Side-chain changes in a minibinder against a flavodoxin family protein

A surface that is part oily and part polar asks two things of a binder: to cover the nonpolar side chains, and to avoid burying charges or backbone groups without a partner. The site on this flavodoxin family protein from Acetilactobacillus jinshanensis posed that problem, with an aromatic-rich helix lying near loops that carried charged groups.

Target sequence: MNQFGIPFGGIFLFWRVLFVKTLFINASIHRHGHVAKMAHTLIGGMPDITVNLIDKNIKQIGQQGSHQDDFAKICQDVKKADVVILGTPVYCLDMSGYLKTFIDRMSEILVNHLPNPFYGKKIDLVINYEVNPEAVKHISVVVECECHDMHIKYGGAVSSLVEAKKRPL

The starting binder had 67 residues and met the target with two helices.

Starting binder sequence: SDDDTAQDERDKLLLAIMDKLKDQFAVAMKKYEKAAGAGDKKQMERNLRILEKLTVAIKAVMKLQLQ

Predicted complex (target, then binder):
Amino acid sequence: MNQFGIPFGGIFLFWRVLFVKTLFINASIHRHGHVAKMAHTLIGGMPDITVNLIDKNIKQIGQQGSHQDDFAKICQDVKKADVVILGTPVYCLDMSGYLKTFIDRMSEILVNHLPNPFYGKKIDLVINYEVNPEAVKHISVVVECECHDMHIKYGGAVSSLVEAKKRPL
Amino acid sequence: SDDDTAQDERDKLLLAIMDKLKDQFAVAMKKYEKAAGAGDKKQMERNLRILEKLTVAIKAVMKLQLQ
Repeated sequence: MNQFGIPFGGIFLFWRVLFVKTLFINASIHRHGHVAKMAHTLIGGMPDITVNLIDKNIKQIGQQGSHQDDFAKICQDVKKADVVILGTPVYCLDMSGYLKTFIDRMSEILVNHLPNPFYGKKIDLVINYEVNPEAVKHISVVVECECHDMHIKYGGAVSSLVEAKKRPL
Repeated sequence: SDDDTAQDERDKLLLAIMDKLKDQFAVAMKKYEKAAGAGDKKQMERNLRILEKLTVAIKAVMKLQLQ
């Protein structure tokens, strides 16, 4: 015990958690909505980097040709992160089109045998639904399968502030 | 919107404060480690006190970030 009533290892554990680099990828049209609030609650603060996909120019799989778009810039942020939080609302019983486009572009890395910036990272998923929770399982399965294929540690999904508070980052 | 702009400014300020506190924490941790290697108990105790104060401040900022 140090003089603060904290076990000596407690300061080092707090330090380790404090410096986990977090990237939040927000696939909602609302930059400061329920998805963002859940992600912040899961982290216990602000993410180190926030990407709002609504503000980005990311072409559909197959549309970019040889030109790079904002997806390449986000991959640079992924390289800097230890944990990536994906956040989506439920639209029509599924993830947002912003997230789906992003996931398709992740799959393009595998199909084209490119260096994988997600390799060995952790992905946590945040899903905001208003009425029907059944979409949460569908979206989680898709993201989990993508994580498996890309050698990403899947941390699971939260779909409420209560769940976000209970789950350690 | 005006609400988004105000939230963005608040978030930017809190992130800047957090970055400074994290930098100070890293410096105090390095000084603690150096003192521990040298057997300097006075400097070890001093830097542990600094780390405690920074931890309280960081937790307070984290609470503000969640509001």

All structures and outcomes described here were computed from models of the interface, and none was measured.

Candidate 1. With leucine in place of binder Ile58, predicted affinity stayed about the same. Isoleucine, on the second helix, had rested against target Leu18, and leucine reached both that residue and target Phe14. The two side chains are equally large and similarly oily, which may explain why the added contact made little difference. Ile58 was retained.

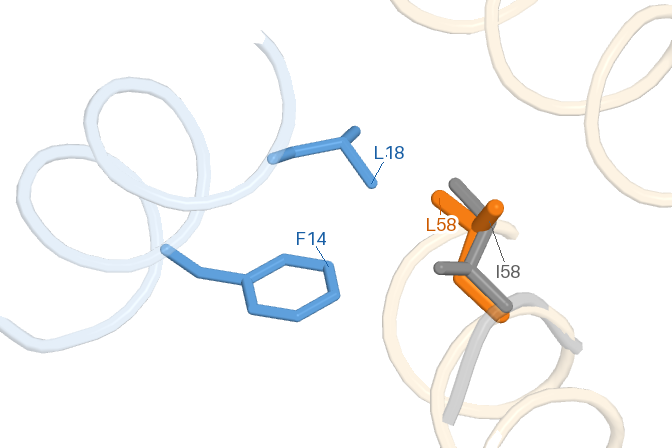
Leucine in place of binder Ile58 near target Phe14 and Leu18, with the old side chain gray, the new one orange and target residues blue. In every panel, a dashed line is a polar contact in that particular model; some don't hold up in repeat predictions, and the text doesn't count them.

Candidate 2. Tryptophan in place of binder Leu15, on the first helix, lowered computed binding. Leucine had lain against target Met46, whereas the larger ring lay against target Asp48. Trading a nonpolar neighbor for a carboxylate was probably a poor exchange, even though binder Asp4 gained a salt bridge to target Arg31 and binder Ala26 met target Trp15. The change was dropped.

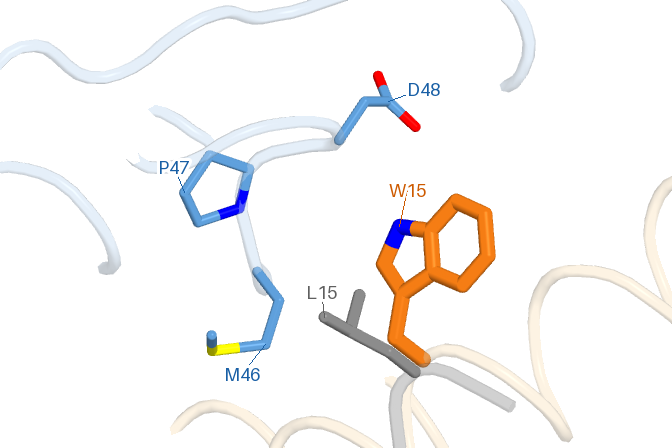
Tryptophan in place of binder Leu15, with target Met46, Pro47 and Asp48.

Candidate 3. Predicted affinity decreased with asparagine in place of binder Asp8. Both versions of this first-helix residue formed a hydrogen bond to target His32, so the contacts alone did not explain the result. A charged carboxylate may have been a better partner for the histidine than a neutral amide of similar shape. Asp8 stayed.

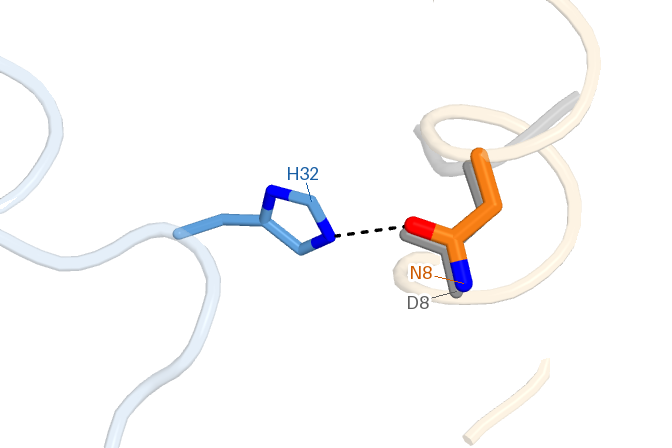
Asparagine in place of binder Asp8, beside target His32.

Candidate 4. Arginine in place of binder Met18 increased predicted affinity. Methionine had made no consistent contact from this spot on the first helix. Arginine formed a hydrogen bond to the backbone of target Met46 and a salt bridge to target Asp48, as its long, positively charged side chain is well suited to do. Binder Phe25 also reached target Ile11. These gains apparently outweighed binder Leu15 leaving target Met46 and binder Asp19 coming near the like charge of target Asp48. This became the best design so far.

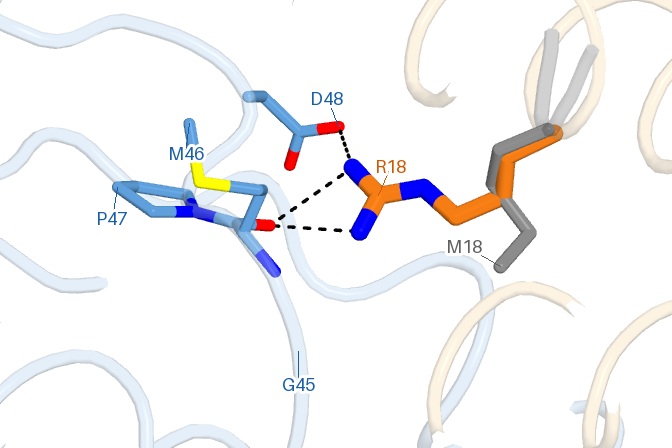
Arginine in place of binder Met18, with target Gly45, Met46, Pro47 and Asp48.

Candidate 5. With tyrosine in place of binder Arg18, computed binding went down sharply. The ring rested on target Leu18, but the links to target Met46 and Asp48 disappeared, and binder Lys22 lost its hydrogen bond to the backbone of target Leu18. Nonpolar contact, including a new one between binder Leu48 and target Pro7, seemed unable to replace these polar interactions. Arg18 was kept.

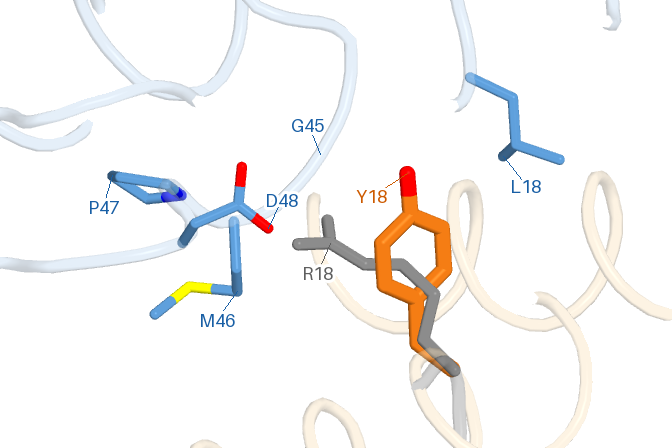
Tyrosine in place of binder Arg18, with target Leu18, Met46 and Asp48.

Candidate 6. Isoleucine in place of binder Gln65 caused a large decrease in predicted affinity. Near the end of the second helix, both residues lay against target Gly45 and Met46, but only glutamine could form a hydrogen bond to the Met46 backbone. Isoleucine probably covered that polar group without satisfying it. New contacts from binder Leu54, Thr55 and Ile58 to target Trp15 did not compensate, and Gln65 remained.

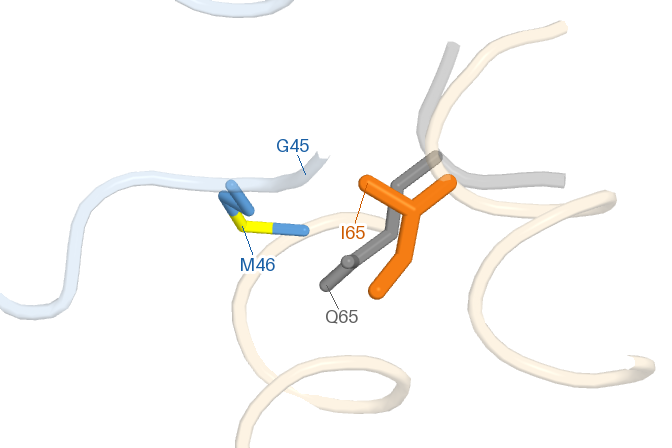
Isoleucine in place of binder Gln65, against target Gly45 and Met46.

Candidate 7. Computed binding fell steeply with leucine in place of binder Lys22. From the first helix, lysine had laid its carbon chain against target Leu18 and Phe19, while its amino group bonded to the Leu18 backbone and paired with target Asp48. Leucine preserved only the nonpolar contacts, and binder Met29 also lost touch with target Phe12. The charged tip was the likely missing ingredient, and the change was discarded.

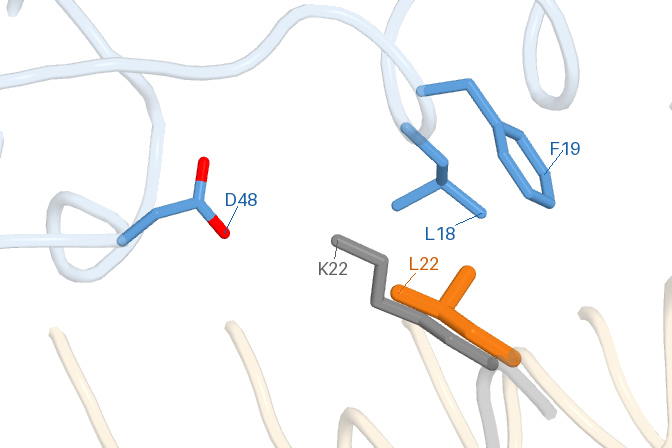
Leucine in place of binder Lys22, with target Leu18, Phe19 and Asp48.

Candidate 8. With alanine in place of binder Phe25, predicted affinity increased. The first-helix phenylalanine had touched target Ile11, Trp15, Leu18 and Phe19, of which alanine kept only Trp15. Other binder residues gained contacts, however: Leu15 with target Met46, Ala26 with target Phe19, and Met29 with target Arg16. The ring may have been propping the surfaces apart, so that removing it let its neighbors settle. Ala25 joined Arg18 in the best design so far.

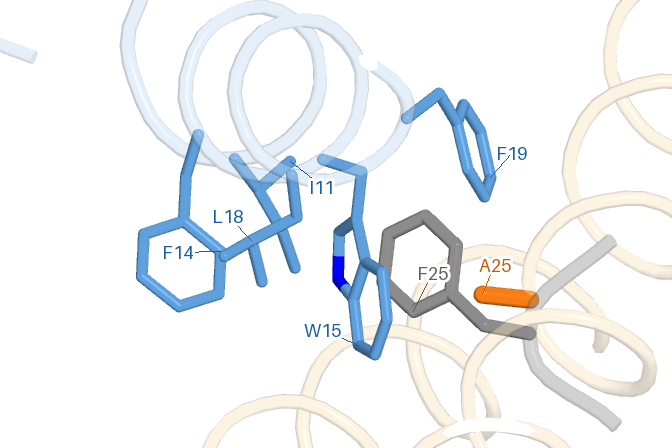
Alanine in place of binder Phe25, with target Ile11, Trp15, Leu18 and Phe19.

Candidate 9. Serine in place of binder Met29 brought computed binding down. One helical turn beyond binder Ala25, methionine had fitted among target Phe12, Trp15, Arg16 and Phe19. Serine only grazed Phe12 and was probably too short and polar to fill the space. Binder Leu48 picked up contact with target Phe12, but the salt bridge from binder Glu33 to target Arg16 was lost. Met29 was retained.

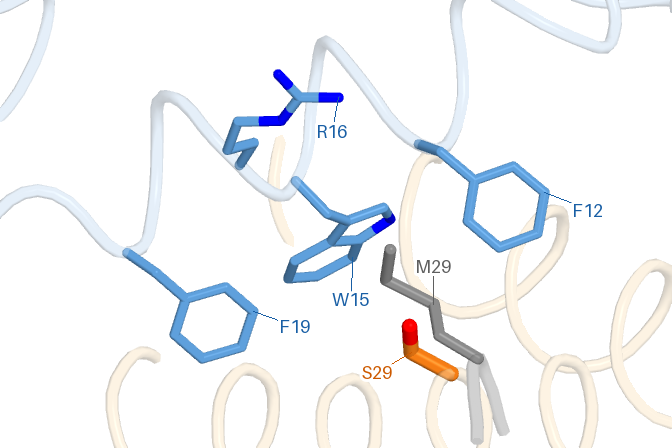
Serine in place of binder Met29, with target Phe12, Trp15, Arg16 and Phe19.

Candidate 10. Computed binding went up with leucine in place of binder Met62. Both side chains reached from the second helix to target Leu18, so no new contact accounted for the gain. Leucine has fewer rotatable bonds and may have offered a firmer nonpolar surface. Leu62 was carried forward with Arg18 and Ala25 in the best design so far.

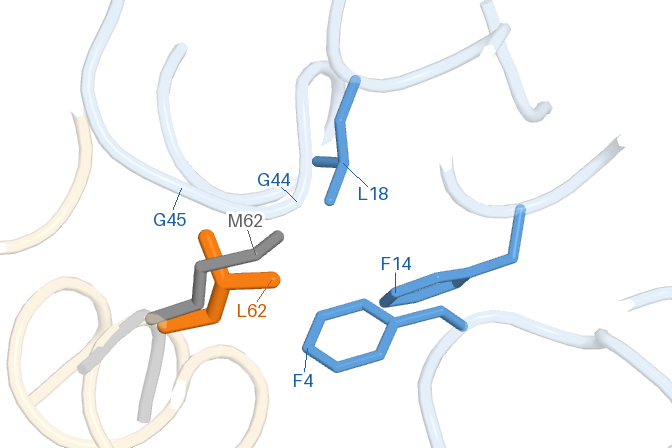
Leucine in place of binder Met62, with target Phe14, Leu18 and Gly44.

Candidate 11. With glutamine in place of binder Leu62, predicted affinity decreased. The amide formed a hydrogen bond to the backbone of target Gly44, but the contact with target Leu18 was gone. A polar group must shed water to make such a bond, and here that seemed to be worth less than covering a nonpolar neighbor. Leu62 stayed.

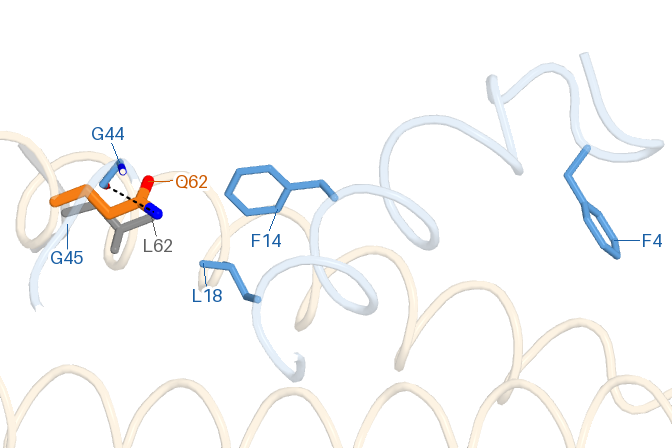
Glutamine in place of binder Leu62, with target Phe14, Leu18 and Gly44.

Candidate 12. Tyrosine in place of binder Met29 reduced predicted affinity greatly. It kept contact with target Phe12 but lost Trp15, Arg16 and Phe19. As with serine, binder Leu48 met target Phe12 and binder Glu33 lost its salt bridge to target Arg16. Since both a small residue and a large one fared worse, the space probably suited methionine's flexible, nonpolar chain. The change was dropped.

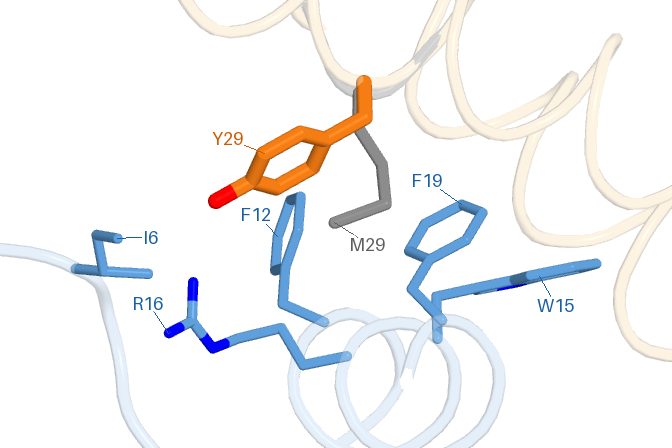
Tyrosine in place of binder Met29, with target Phe12, Trp15, Arg16 and Phe19.

Candidate 13. Glutamate in place of binder Asp11 left computed binding essentially unchanged. Longer by one carbon, this first-helix side chain still touched target Met46 and added a hydrogen bond to target His32. That histidine already had a partner in binder Asp8, so another may have offered little. Asp11 was kept.

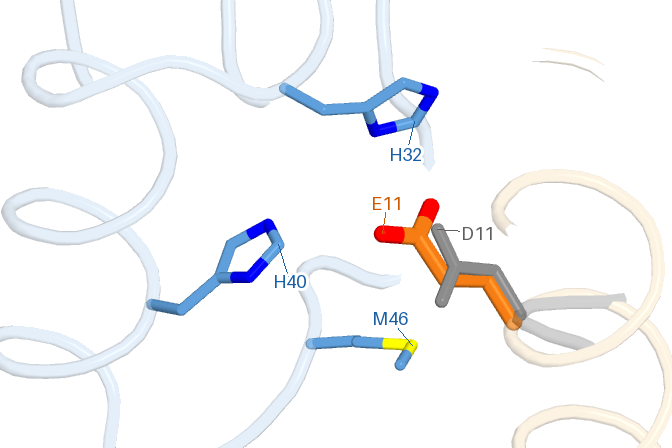
Glutamate in place of binder Asp11, with target His32, His40 and Met46.

Candidate 14. Predicted affinity dropped markedly with tryptophan in place of binder Lys22. The ring spread across target Leu18, Phe19, Lys21 and Asp48, but gave up the hydrogen bond to the Leu18 backbone and the salt bridge to Asp48. Leucine had lost the same bonds, which suggested that nonpolar surface of either size was no substitute for the amino group. Lys22 remained.

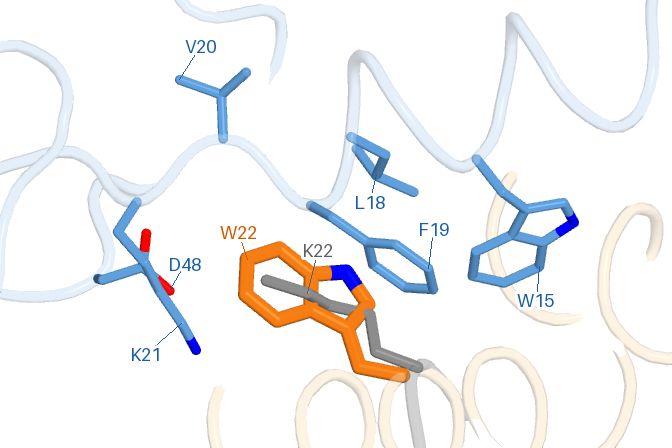
Tryptophan in place of binder Lys22, with target Leu18, Phe19, Lys21 and Asp48.

Candidate 15. Tyrosine in place of binder Arg18, now alongside Ala25 and Leu62, again sent computed binding far down. This time the ring merely brushed target Leu18 and Asp48, and the hydrogen bond to the target Met46 backbone and the salt bridge to Asp48 were again absent. The same result in a different background strengthened the inference that those bonds mattered. Arg18 was retained.

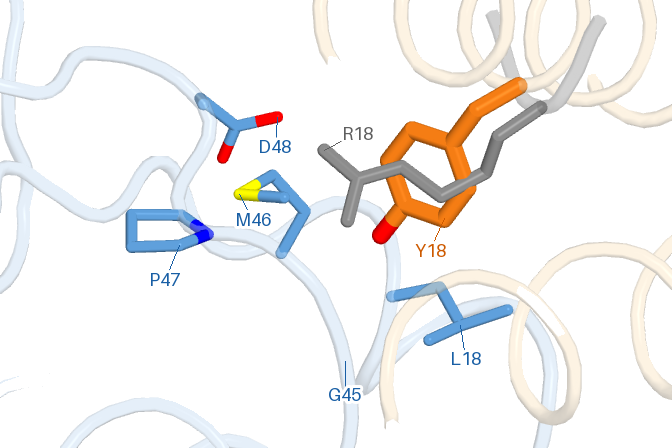
Tyrosine in place of binder Arg18, with target Leu18, Gly45, Met46 and Asp48.

Candidate 16. With isoleucine in place of binder Thr55, predicted affinity decreased by a wide margin. Both second-helix residues touched target Phe14, but isoleucine lacked the hydroxyl that had bonded to target Trp15. Binder Ala26 and Met29 also left target Phe19, and Met29 left target Arg16, although binder Lys22 gained contact with target Leu18 and binder Leu62 with target Phe14. The small polar side chain may have helped seat both helices. Thr55 stayed.

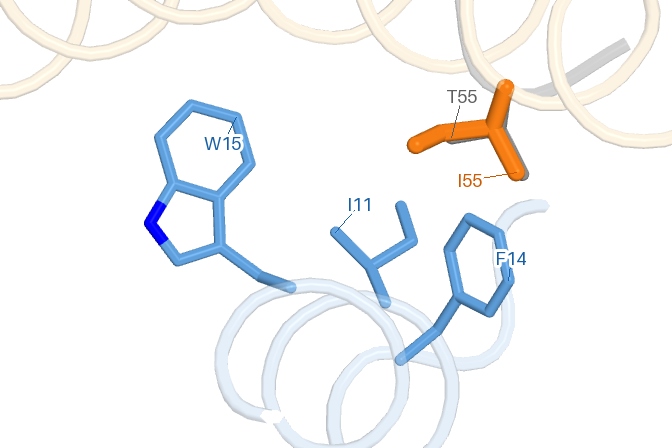
Isoleucine in place of binder Thr55, with target Ile11, Phe14 and Trp15.

Candidate 17. Computed binding held about level with isoleucine in place of binder Leu21. Either residue made only glancing contact with target Trp15 from the first helix, so rearranging the branch probably altered little at the interface. The change was not adopted.

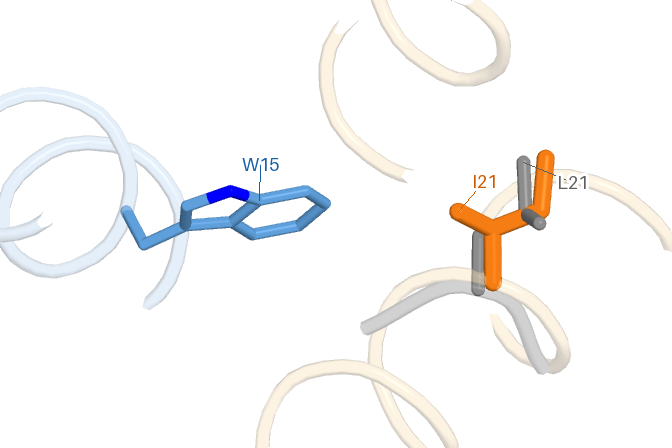
Isoleucine in place of binder Leu21, near target Trp15.

The best design overall was candidate 10, which combined arginine in place of binder Met18, alanine in place of Phe25 and leucine in place of Met62. Its predicted affinity was far higher than that of the starting binder, and its interface was modelled with confidence.

Final binder sequence: SDDDTAQDERDKLLLAIRDKLKDQAAVAMKKYEKAAGAGDKKQMERNLRILEKLTVAIKAVLKLQLQ

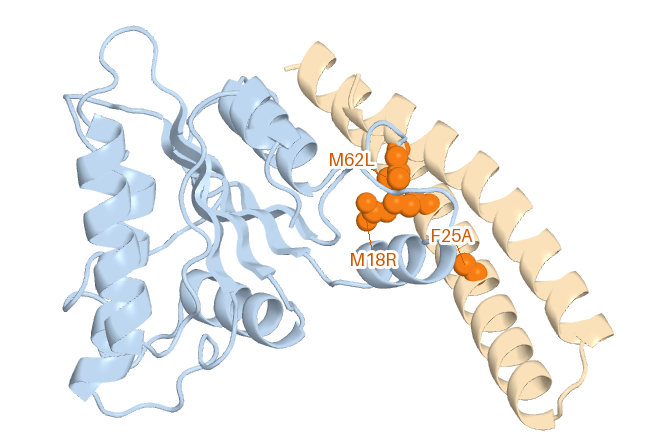
The whole final complex, with the target pale blue, the binder pale orange and the side chains that differ from the start as orange spheres.

Along the target's loops, the predictions favored polar partners. Binder Arg18 and Lys22 both paired with target Asp48, and bonded to the backbones of target Met46 and Leu18, respectively. Binder Gln65 also bonded to the Met46 backbone, while binder Asp8 suited target His32 better than asparagine did. Binder Leu15, against target Met46, was preferred to a bulky ring.

On the target's aromatic helix, the predictions favored fit over size: a small alanine at binder position 25, a flexible methionine at 29 among target Phe12, Trp15, Arg16 and Phe19, a nonpolar leucine at 62 against target Leu18, and threonine at 55 to bond with target Trp15. Binder positions 11, 21 and 58 tolerated close relatives without benefit. The changes to avoid, by these predictions, were large rings at binder positions 15, 18, 22, 25 and 29, serine at 29 or glutamine at 62, and oily replacements for the side chains that formed hydrogen bonds or salt bridges with the target.